The starting design was a 64-residue helical minibinder directed at a MarR-family transcriptional regulator from Luteibacter. Its first two helices lay across a patch of target strands, loops and helices.

Target sequence: MQTRNQFCNCFAARQAARALTRVYERHLAPSGLTSSQFSILVAIDDVPGIGIRELSDELVMDRTSLVRALQPLQRDGLVAVSVAGADSRQKVYVLTPAGVARLEQASPLWEQAQAEFVERFGGDDAAAGAREAFHRMSRFD

Starting binder sequence: DWYEIRKPLARKMAAVLYENRESMSEEDRDEFVRLMRAYARSGKINEELAQQLEDILERIEAAQ

Predicted structure:
Amino acid sequence: MQTRNQFCNCFAARQAARALTRVYERHLAPSGLTSSQFSILVAIDDVPGIGIRELSDELVMDRTSLVRALQPLQRDGLVAVSVAGADSRQKVYVLTPAGVARLEQASPLWEQAQAEFVERFGGDDAAAGAREAFHRMSRFD
Amino acid sequence: DWYEIRKPLARKMAAVLYENRESMSEEDRDEFVRLMRAYARSGKINEELAQQLEDILERIEAAQ
Repeated sequence: MQTRNQFCNCFAARQAARALTRVYERHLAPSGLTSSQFSILVAIDDVPGIGIRELSDELVMDRTSLVRALQPLQRDGLVAVSVAGADSRQKVYVLTPAGVARLEQASPLWEQAQAEFVERFGGDDAAAGAREAFHRMSRFD
Repeated sequence: DWYEIRKPLARKMAAVLYENRESMSEEDRDEFVRLMRAYARSGKINEELAQQLEDILERIEAAQ
């Protein structure tokens, strides 16, 4: 029996995101990072000196939510910011040595979460197909 | 190429940016931002871009 919610693409995506978040955060728990915090650190590690606009686009987060999420990472000494640029007082972000160390601690835990997803979802090809579908949705604007 | 090329360079970029987070010439910052954007757009970083990044990072480090 399919309810209106079971047919709704948006509701299905939100269910999947909540369920996956629980899986990943269980694996990440020893690092002290939430799933969101891990993704933020990775995005900054990938592009040192990234600004808020580019980081917001990469994470598909509104700017207000991202600024709030960055605050504890800065407070805990994992992320540093500088005022750089002739055109504006825009902040750029970089991982501190402590942030790099925390990400290195978290990375093998994230790999365990990745492996669980692949196993439960039916192998590498199935998992890649799911990932491509999610990426396509994230490009909706 | 993340583990072999991009990661080592990205980590050096991070260290230099962190060490110079309070002071950097406008010219060096503008060049670094240009190179950073090229780095971000590259699916596979080429040797020319890597050398340009190393050159600017050495200049920034020396200015300390």

Binder helix 1 covered target Pro48, Val94 and Pro97, and its Lys7 and Arg11 formed salt bridges in the target's acidic Asp45/Glu104 region. Helix 2 rested on target Val47 and Gly49, with binder Arg37 pairing with target Glu54.

All structures and binding effects described here were predicted by computation, not measured. Each candidate was built from and compared with the best design so far, called the reference. Replacements always refer to the binder.

## Candidate 1

Trp2Gly, Ala14Glu and Leu17Val were combined. Trp2 had no steady contact, Ala14 and Leu17 touched target Pro48, and Leu17 also reached target Val94. The candidate ranked far worse, with no reliable pose. A charge and a shorter side chain may have suited this nonpolar patch poorly.

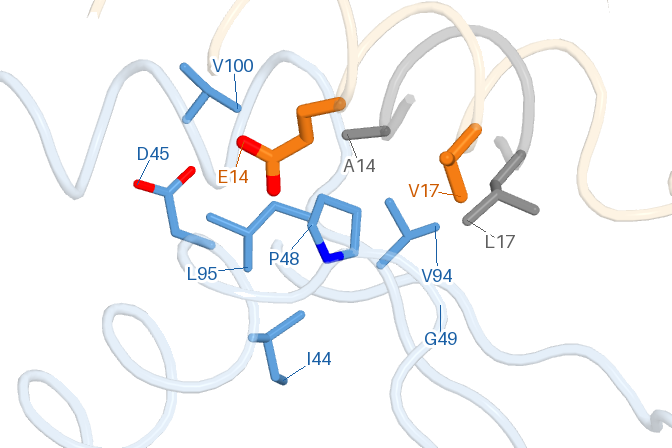
Ala14Glu and Leu17Val near target Pro48 and Val94, with old side chains gray, new ones orange and target residues blue. Each close-up shows one of several predicted models, with close polar atoms joined by dashes; a bond that most other predictions lack is treated as absent in the text.

## Candidate 2

This candidate carried Trp2His, Arg11Asn and Phe32Ile. Trp2 lacked steady contacts, Arg11 bridged target Asp45 and Glu104, and Phe32 grazed target Pro48. It ranked far worse and could not be placed confidently. Short, neutral asparagine cannot form those salt bridges, one plausible cause.

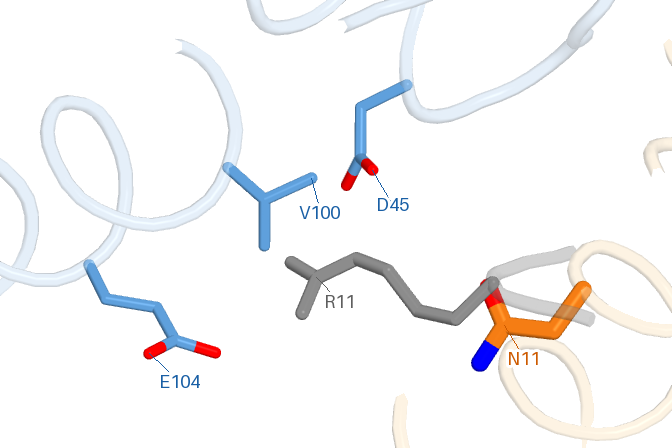
Arg11Asn beside target Asp45, Val100 and Glu104.

## Candidate 3

Arg21Glu replaced a residue resting on target Ser82, and Glu26Phe one without steady contacts. The pair ranked worse. Glu21 hydrogen-bonded to target Ser82 and Phe26 met target Ala86, but the binder shifted. Its Met13 and Ala14 left target Pro48, perhaps outweighing the gains.

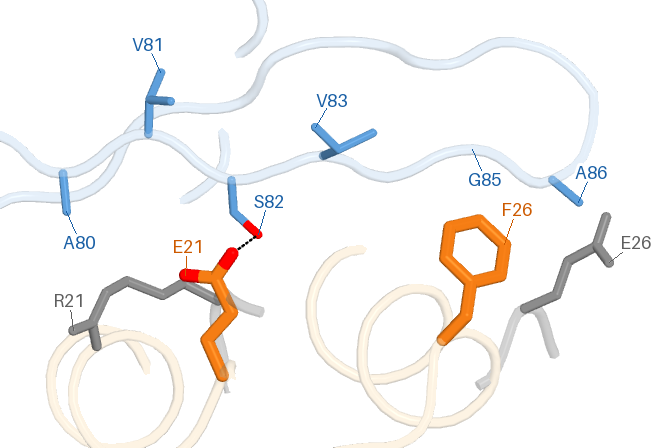
Arg21Glu and Glu26Phe near target Ser82 and Ala86.

## Candidate 4

Arg21Gln and Arg29Met removed arginines lying against target Ser82 and Ala84, respectively. The result ranked far worse, and its placement was uncertain. Neither arginine had formed a salt bridge with the target, so the contacts offered little explanation.

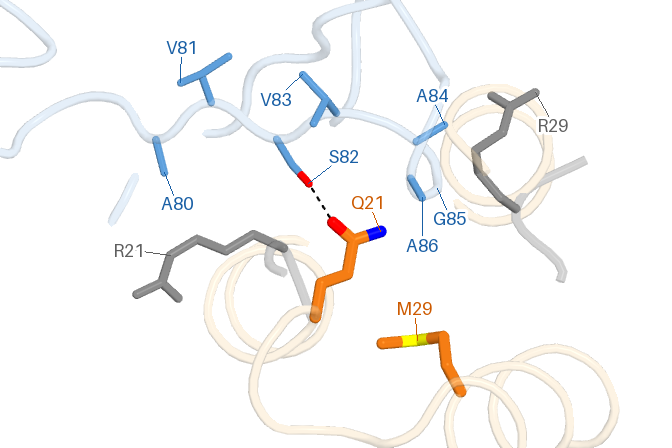
Arg21Gln and Arg29Met near target Ser82 and Ala84.

## Candidate 5

Ala10Leu, Leu17Phe and Val33Ile enlarged three nonpolar residues. Ala10 had touched target Pro48, Leu17 target Pro48 and Val94, and Val33 nothing steadily. The candidate ranked better and became the reference, carrying all three forward.

In a shifted pose, Leu10 covered target Pro48, Phe17 lay on target Ser82 and Val94, and Ile33 reached target Gly49 and Val92. Binder Lys7 traded target Glu104 for Asp45 and Asp46, and binder Asp30 hydrogen-bonded to the target's Gly85 backbone. Fuller nonpolar packing probably helped, though no replacement was isolated.

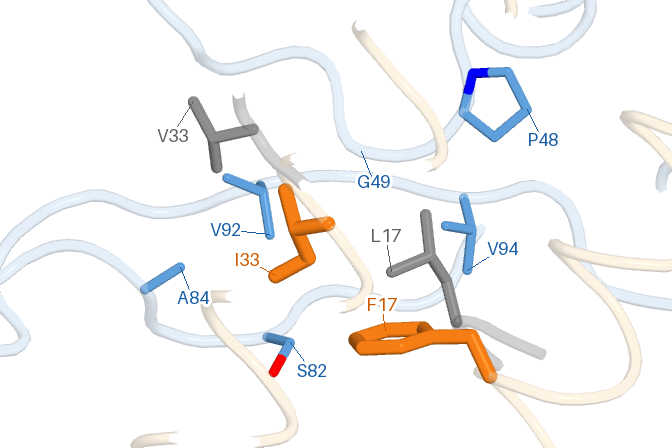
Leu17Phe and Val33Ile near target Gly49, Ser82, Val92 and Val94.

## Candidate 6

Lys7Arg, Asp30Leu and Met36Ile altered residues that contacted target Asp45/Asp46, Gly85 and Pro48, respectively. Together they ranked far worse, leaving no dependable pose. Leucine's side chain cannot hydrogen-bond, and branched isoleucine may have fitted less well than flexible methionine.

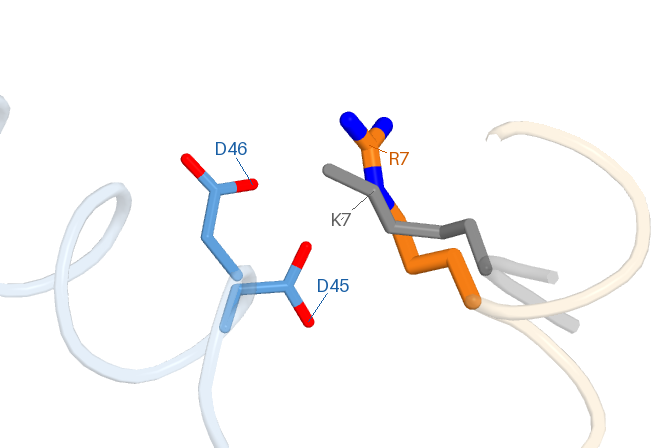
Lys7Arg beside target Asp45 and Asp46.

## Candidate 7

Lys7Arg was paired with Arg21Met. Lys7 bridged target Asp45 and Asp46, while Arg21 had no steady contact in this reference. The ranking was far worse and the binder's position unresolved. With the charge at position 7 preserved, the contacts did not explain this.

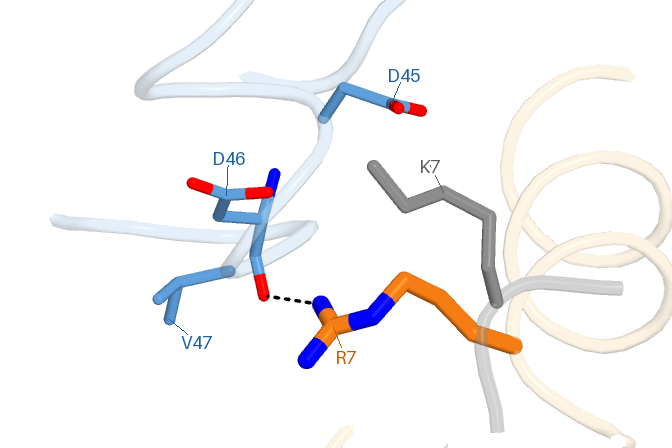
Lys7Arg near target Asp45, Asp46 and Val47.

## Candidate 8

Leu10Tyr changed a contact with target Pro48, and Arg11Asn the partner of target Asp45, Val100 and Glu104. This candidate ranked far worse, without a credible pose. Losing Arg11's salt bridges was again a likely cause, although tyrosine's bulk could have contributed.

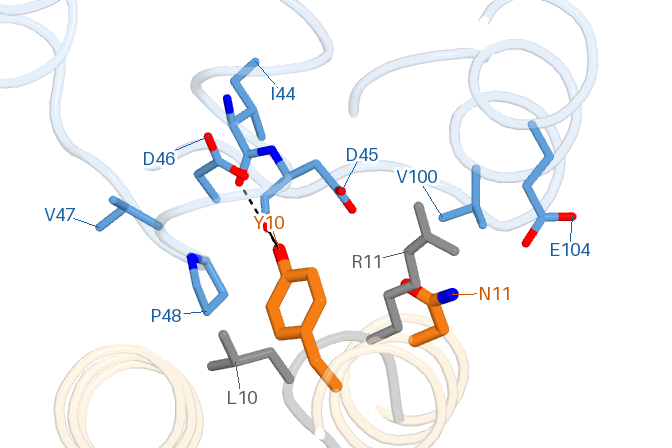
Leu10Tyr and Arg11Asn near target Asp45, Pro48 and Glu104.

## Candidate 9

Asp30Leu, Met36Val and Ala40Lys replaced residues touching target Gly85, Pro48 and Val47, respectively. The combination ranked worse. Lys40 gained a salt bridge to target Glu58, but Leu30 only brushed target Ala84, and Val36 met target Val47 instead of Pro48. Losing the Gly85 hydrogen bond and binder Leu10's contact with target Pro48 may have cost more than the bridge supplied.

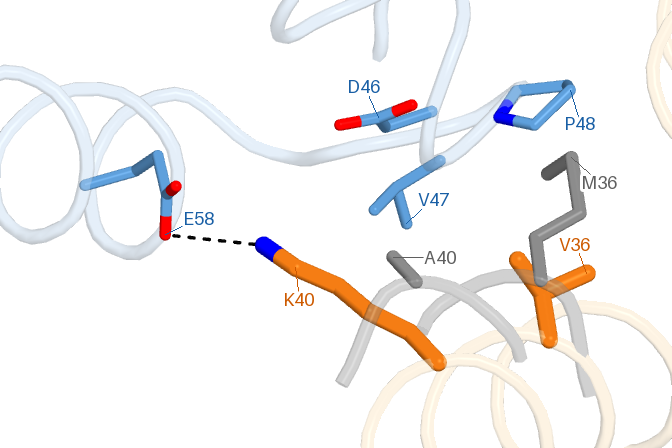
Met36Val and Ala40Lys near target Val47, Pro48 and Glu58, with the old binder laid onto the new pose.

## Candidate 10

Leu10Phe, Arg11Ile and Ala14Lys came next. Leu10 and Ala14 sat on target Pro48, and Arg11 paired with target Asp45 and Glu104. They ranked far worse, and no trustworthy pose emerged. Lost salt bridges and crowding around the proline were both plausible reasons.

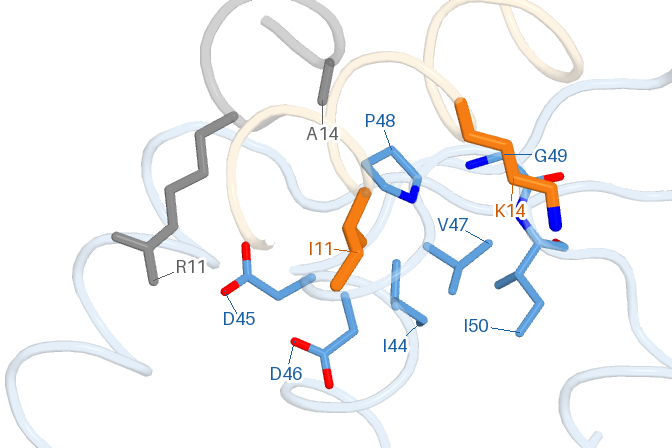
Arg11Ile and Ala14Lys near target Asp45 and Pro48, with the variant laid onto the earlier design's pose.

## Candidate 11

Tyr18His altered a ring resting on target Ala80, Thr96 and Pro97, while Glu26Tyr replaced a hydrogen-bond partner of target Ser88. The candidate ranked far worse and lacked a well-defined pose. Either site could have been responsible.

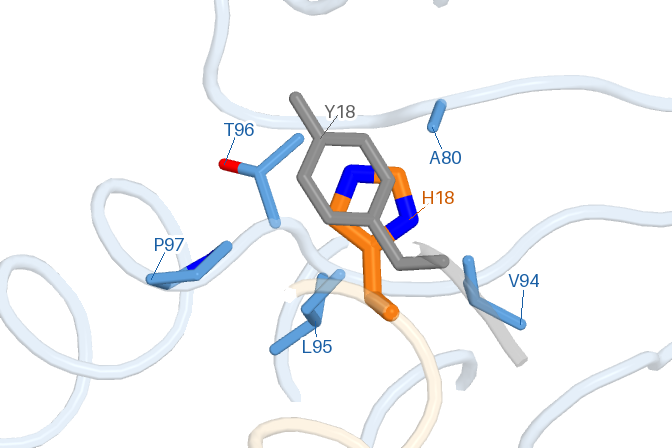
Tyr18His near target Ala80, Thr96 and Pro97.

## Candidate 12

Leu10Asn, Phe17His and Arg29Lys were applied together. Leu10 covered target Pro48, Phe17 covered target Ser82 and Val94, and Arg29 skimmed target Ser82 and Val83. The design ranked far worse, with its docking uncertain. Polar groups at positions 10 and 17 probably matched the nonpolar surface poorly.

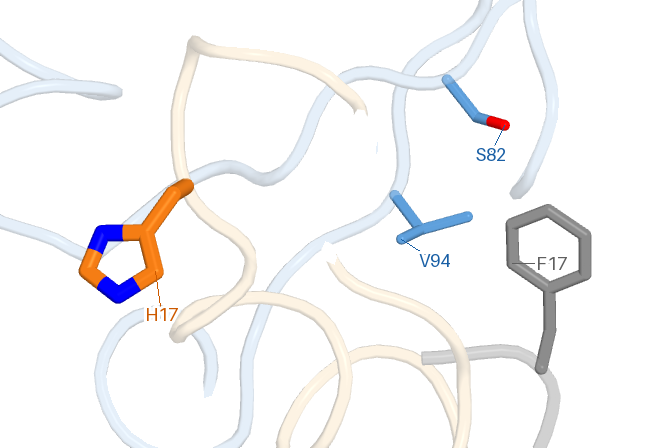
Phe17His near target Ser82 and Val94, with the variant laid onto the earlier design's pose.

## Candidate 13

Arg37Lys was combined with Ser42Leu. Arg37 bridged target Glu54 and hydrogen-bonded to the target's Gly49 backbone, whereas loop residue Ser42 had no steady contact. These ranked worse. Lys37 kept the bridge and touched target Val47 but lost the hydrogen bond, and Leu42 found no partner. The cause could not be assigned to either.

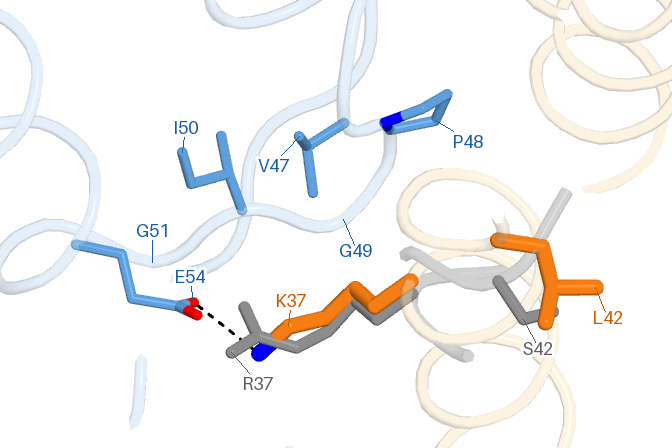
Arg37Lys near target Val47, Gly49 and Glu54.

## Candidate 14

Phe17Met, Asp30His and Arg41Val changed residues contacting target Ser82/Val94, Gly85 and Glu54, respectively. The set ranked worse. Met17 retained only target Val94, His30 touched target Ala84 and Gly85 without the hydrogen bond, and Val41 gave up a salt bridge for slight contact with target Val47. These losses may have added up.

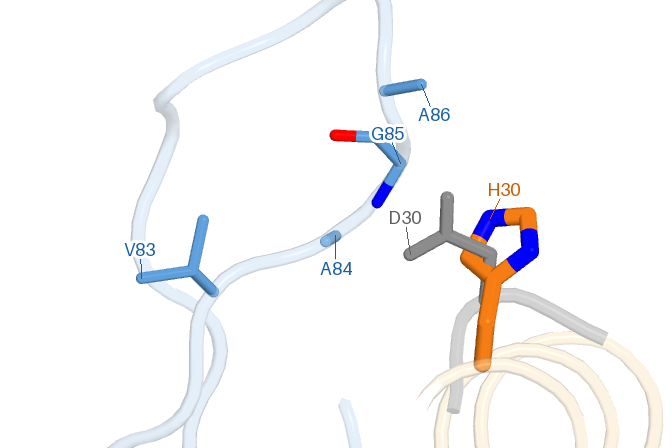
Asp30His beside target Ala84 and Gly85.

## Candidate 15

Lys7Arg was joined by Tyr18Ser. Lys7 had bridged target Asp45 and Asp46, and Tyr18 had covered target Ala80, Thr96 and Pro97. The pair ranked better, and both entered the new reference.

Arg7 kept the bridge to target Asp45, and Ser18 touched only target Thr96. Binder Ala15 now reached target Pro97, Ile33 reached target Ala84, and Arg21 hydrogen-bonded to the target's Val81 backbone. Removing the ring may have let helix 1 settle closer, which histidine might not have allowed. Lys7Arg had also appeared in candidates that ranked far worse, so its contribution remained unclear.

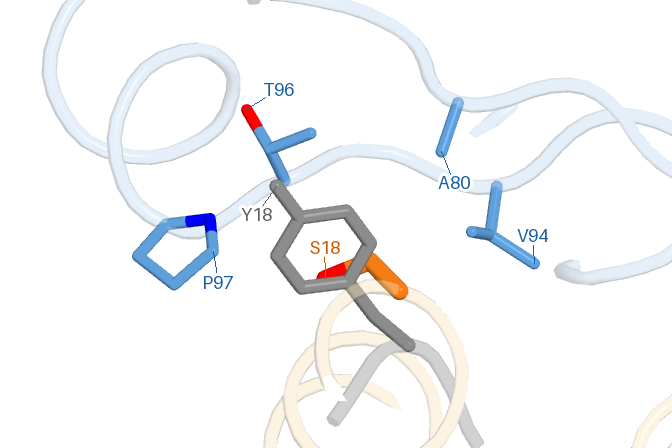
Tyr18Ser near target Ala80, Thr96 and Pro97.

## Candidate 16

Tyr3Pro and Glu61Lys changed residues in helices 1 and 3 that had no steady target contacts. The ranking was essentially unchanged, and the reference stood. Neither new residue engaged the target, which probably explained the tolerance.

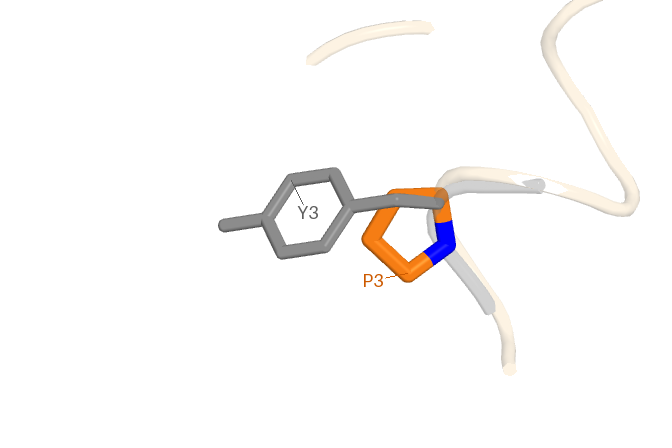
Tyr3Pro, with no target residue close enough to be drawn.

## Candidate 17

Arg21Met, Arg37Lys and Ala38Glu were combined. Arg21 and Arg37 hydrogen-bonded to the target backbone at Val81 and Gly49, Arg37 also bridged target Glu54, and Ala38 had no steady contact. The candidate ranked about level and was not adopted. Both hydrogen bonds disappeared, but Met21 lay on target Ala80 and Val81, Lys37 kept the bridge, and Glu38 stayed free. A new salt bridge from binder Asp30 to target Arg89 may have compensated.

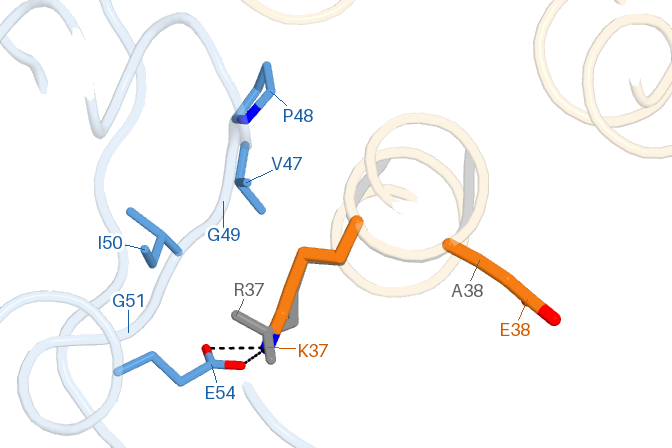
Arg37Lys and Ala38Glu near target Gly49 and Glu54.

## Candidate 18

Arg37Lys, at the contact with target Gly49 and Glu54, accompanied Gln64Asn at the uninvolved C-terminus. This ranked about the same, leaving the reference in place. Lys37 again kept the salt bridge without the hydrogen bond, and Asn64 made no steady contact. Charge therefore seemed sufficient at position 37, casting suspicion on Ser42Leu in candidate 13, although that reference differed.

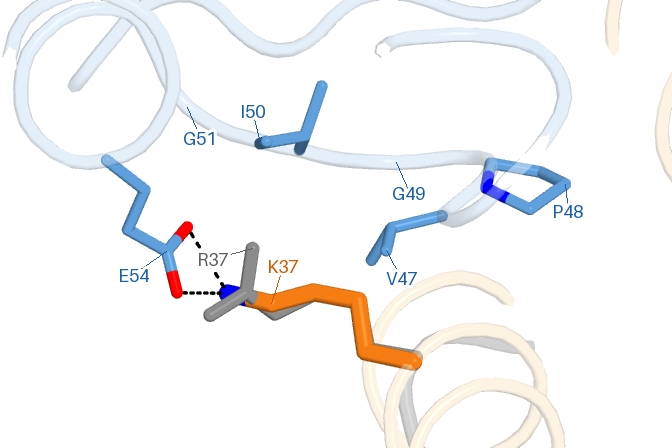
Arg37Lys beside target Val47, Gly49 and Glu54.

## What the predictions favored

Candidate 15 was the best design, carrying Lys7Arg, Ala10Leu, Leu17Phe, Tyr18Ser and Val33Ile. It ranked far better than the start, and its interface was predicted with confidence.

Final binder sequence: DWYEIRRPLLRKMAAVFSENRESMSEEDRDEFIRLMRAYARSGKINEELAQQLEDILERIEAAQ

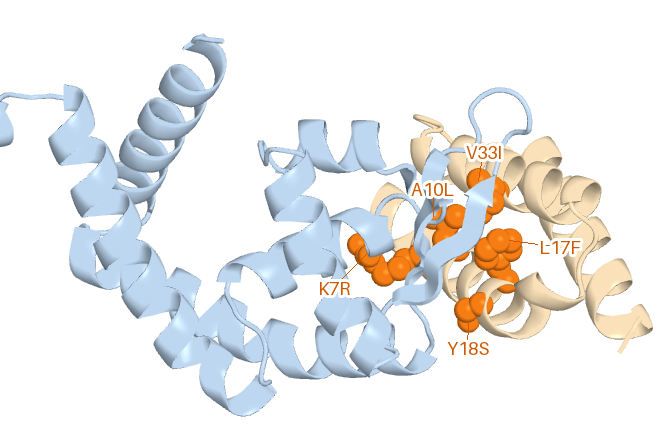
The final complex, with the target pale blue, the binder pale orange and side chains differing from the start shown as orange spheres.

The predictions favored a nonpolar center: binder Leu10 and Met36 on target Pro48, Phe17 and a small Ala14 on target Val94, and Ile33 against target Gly49, Ala84 and Val92. Small residues at binder positions 15 and 18 appeared to suit target Pro97 and Thr96.

Around this center, they favored positive side chains facing the target's acids: binder Arg7 and Arg11 at Asp45, Arg11 also at Glu104, and Arg41 with arginine or lysine at position 37 at Glu54. Binder Glu26 paired with target Arg89, and Asp30 hydrogen-bonded to the target's Gly85 backbone.

Changes to avoid included removing Arg11 or Asp30, placing long charged residues at position 14, and putting polar residues at positions 10 and 17. Each occurred only alongside other replacements, so these cautions remained inferences from predicted rankings.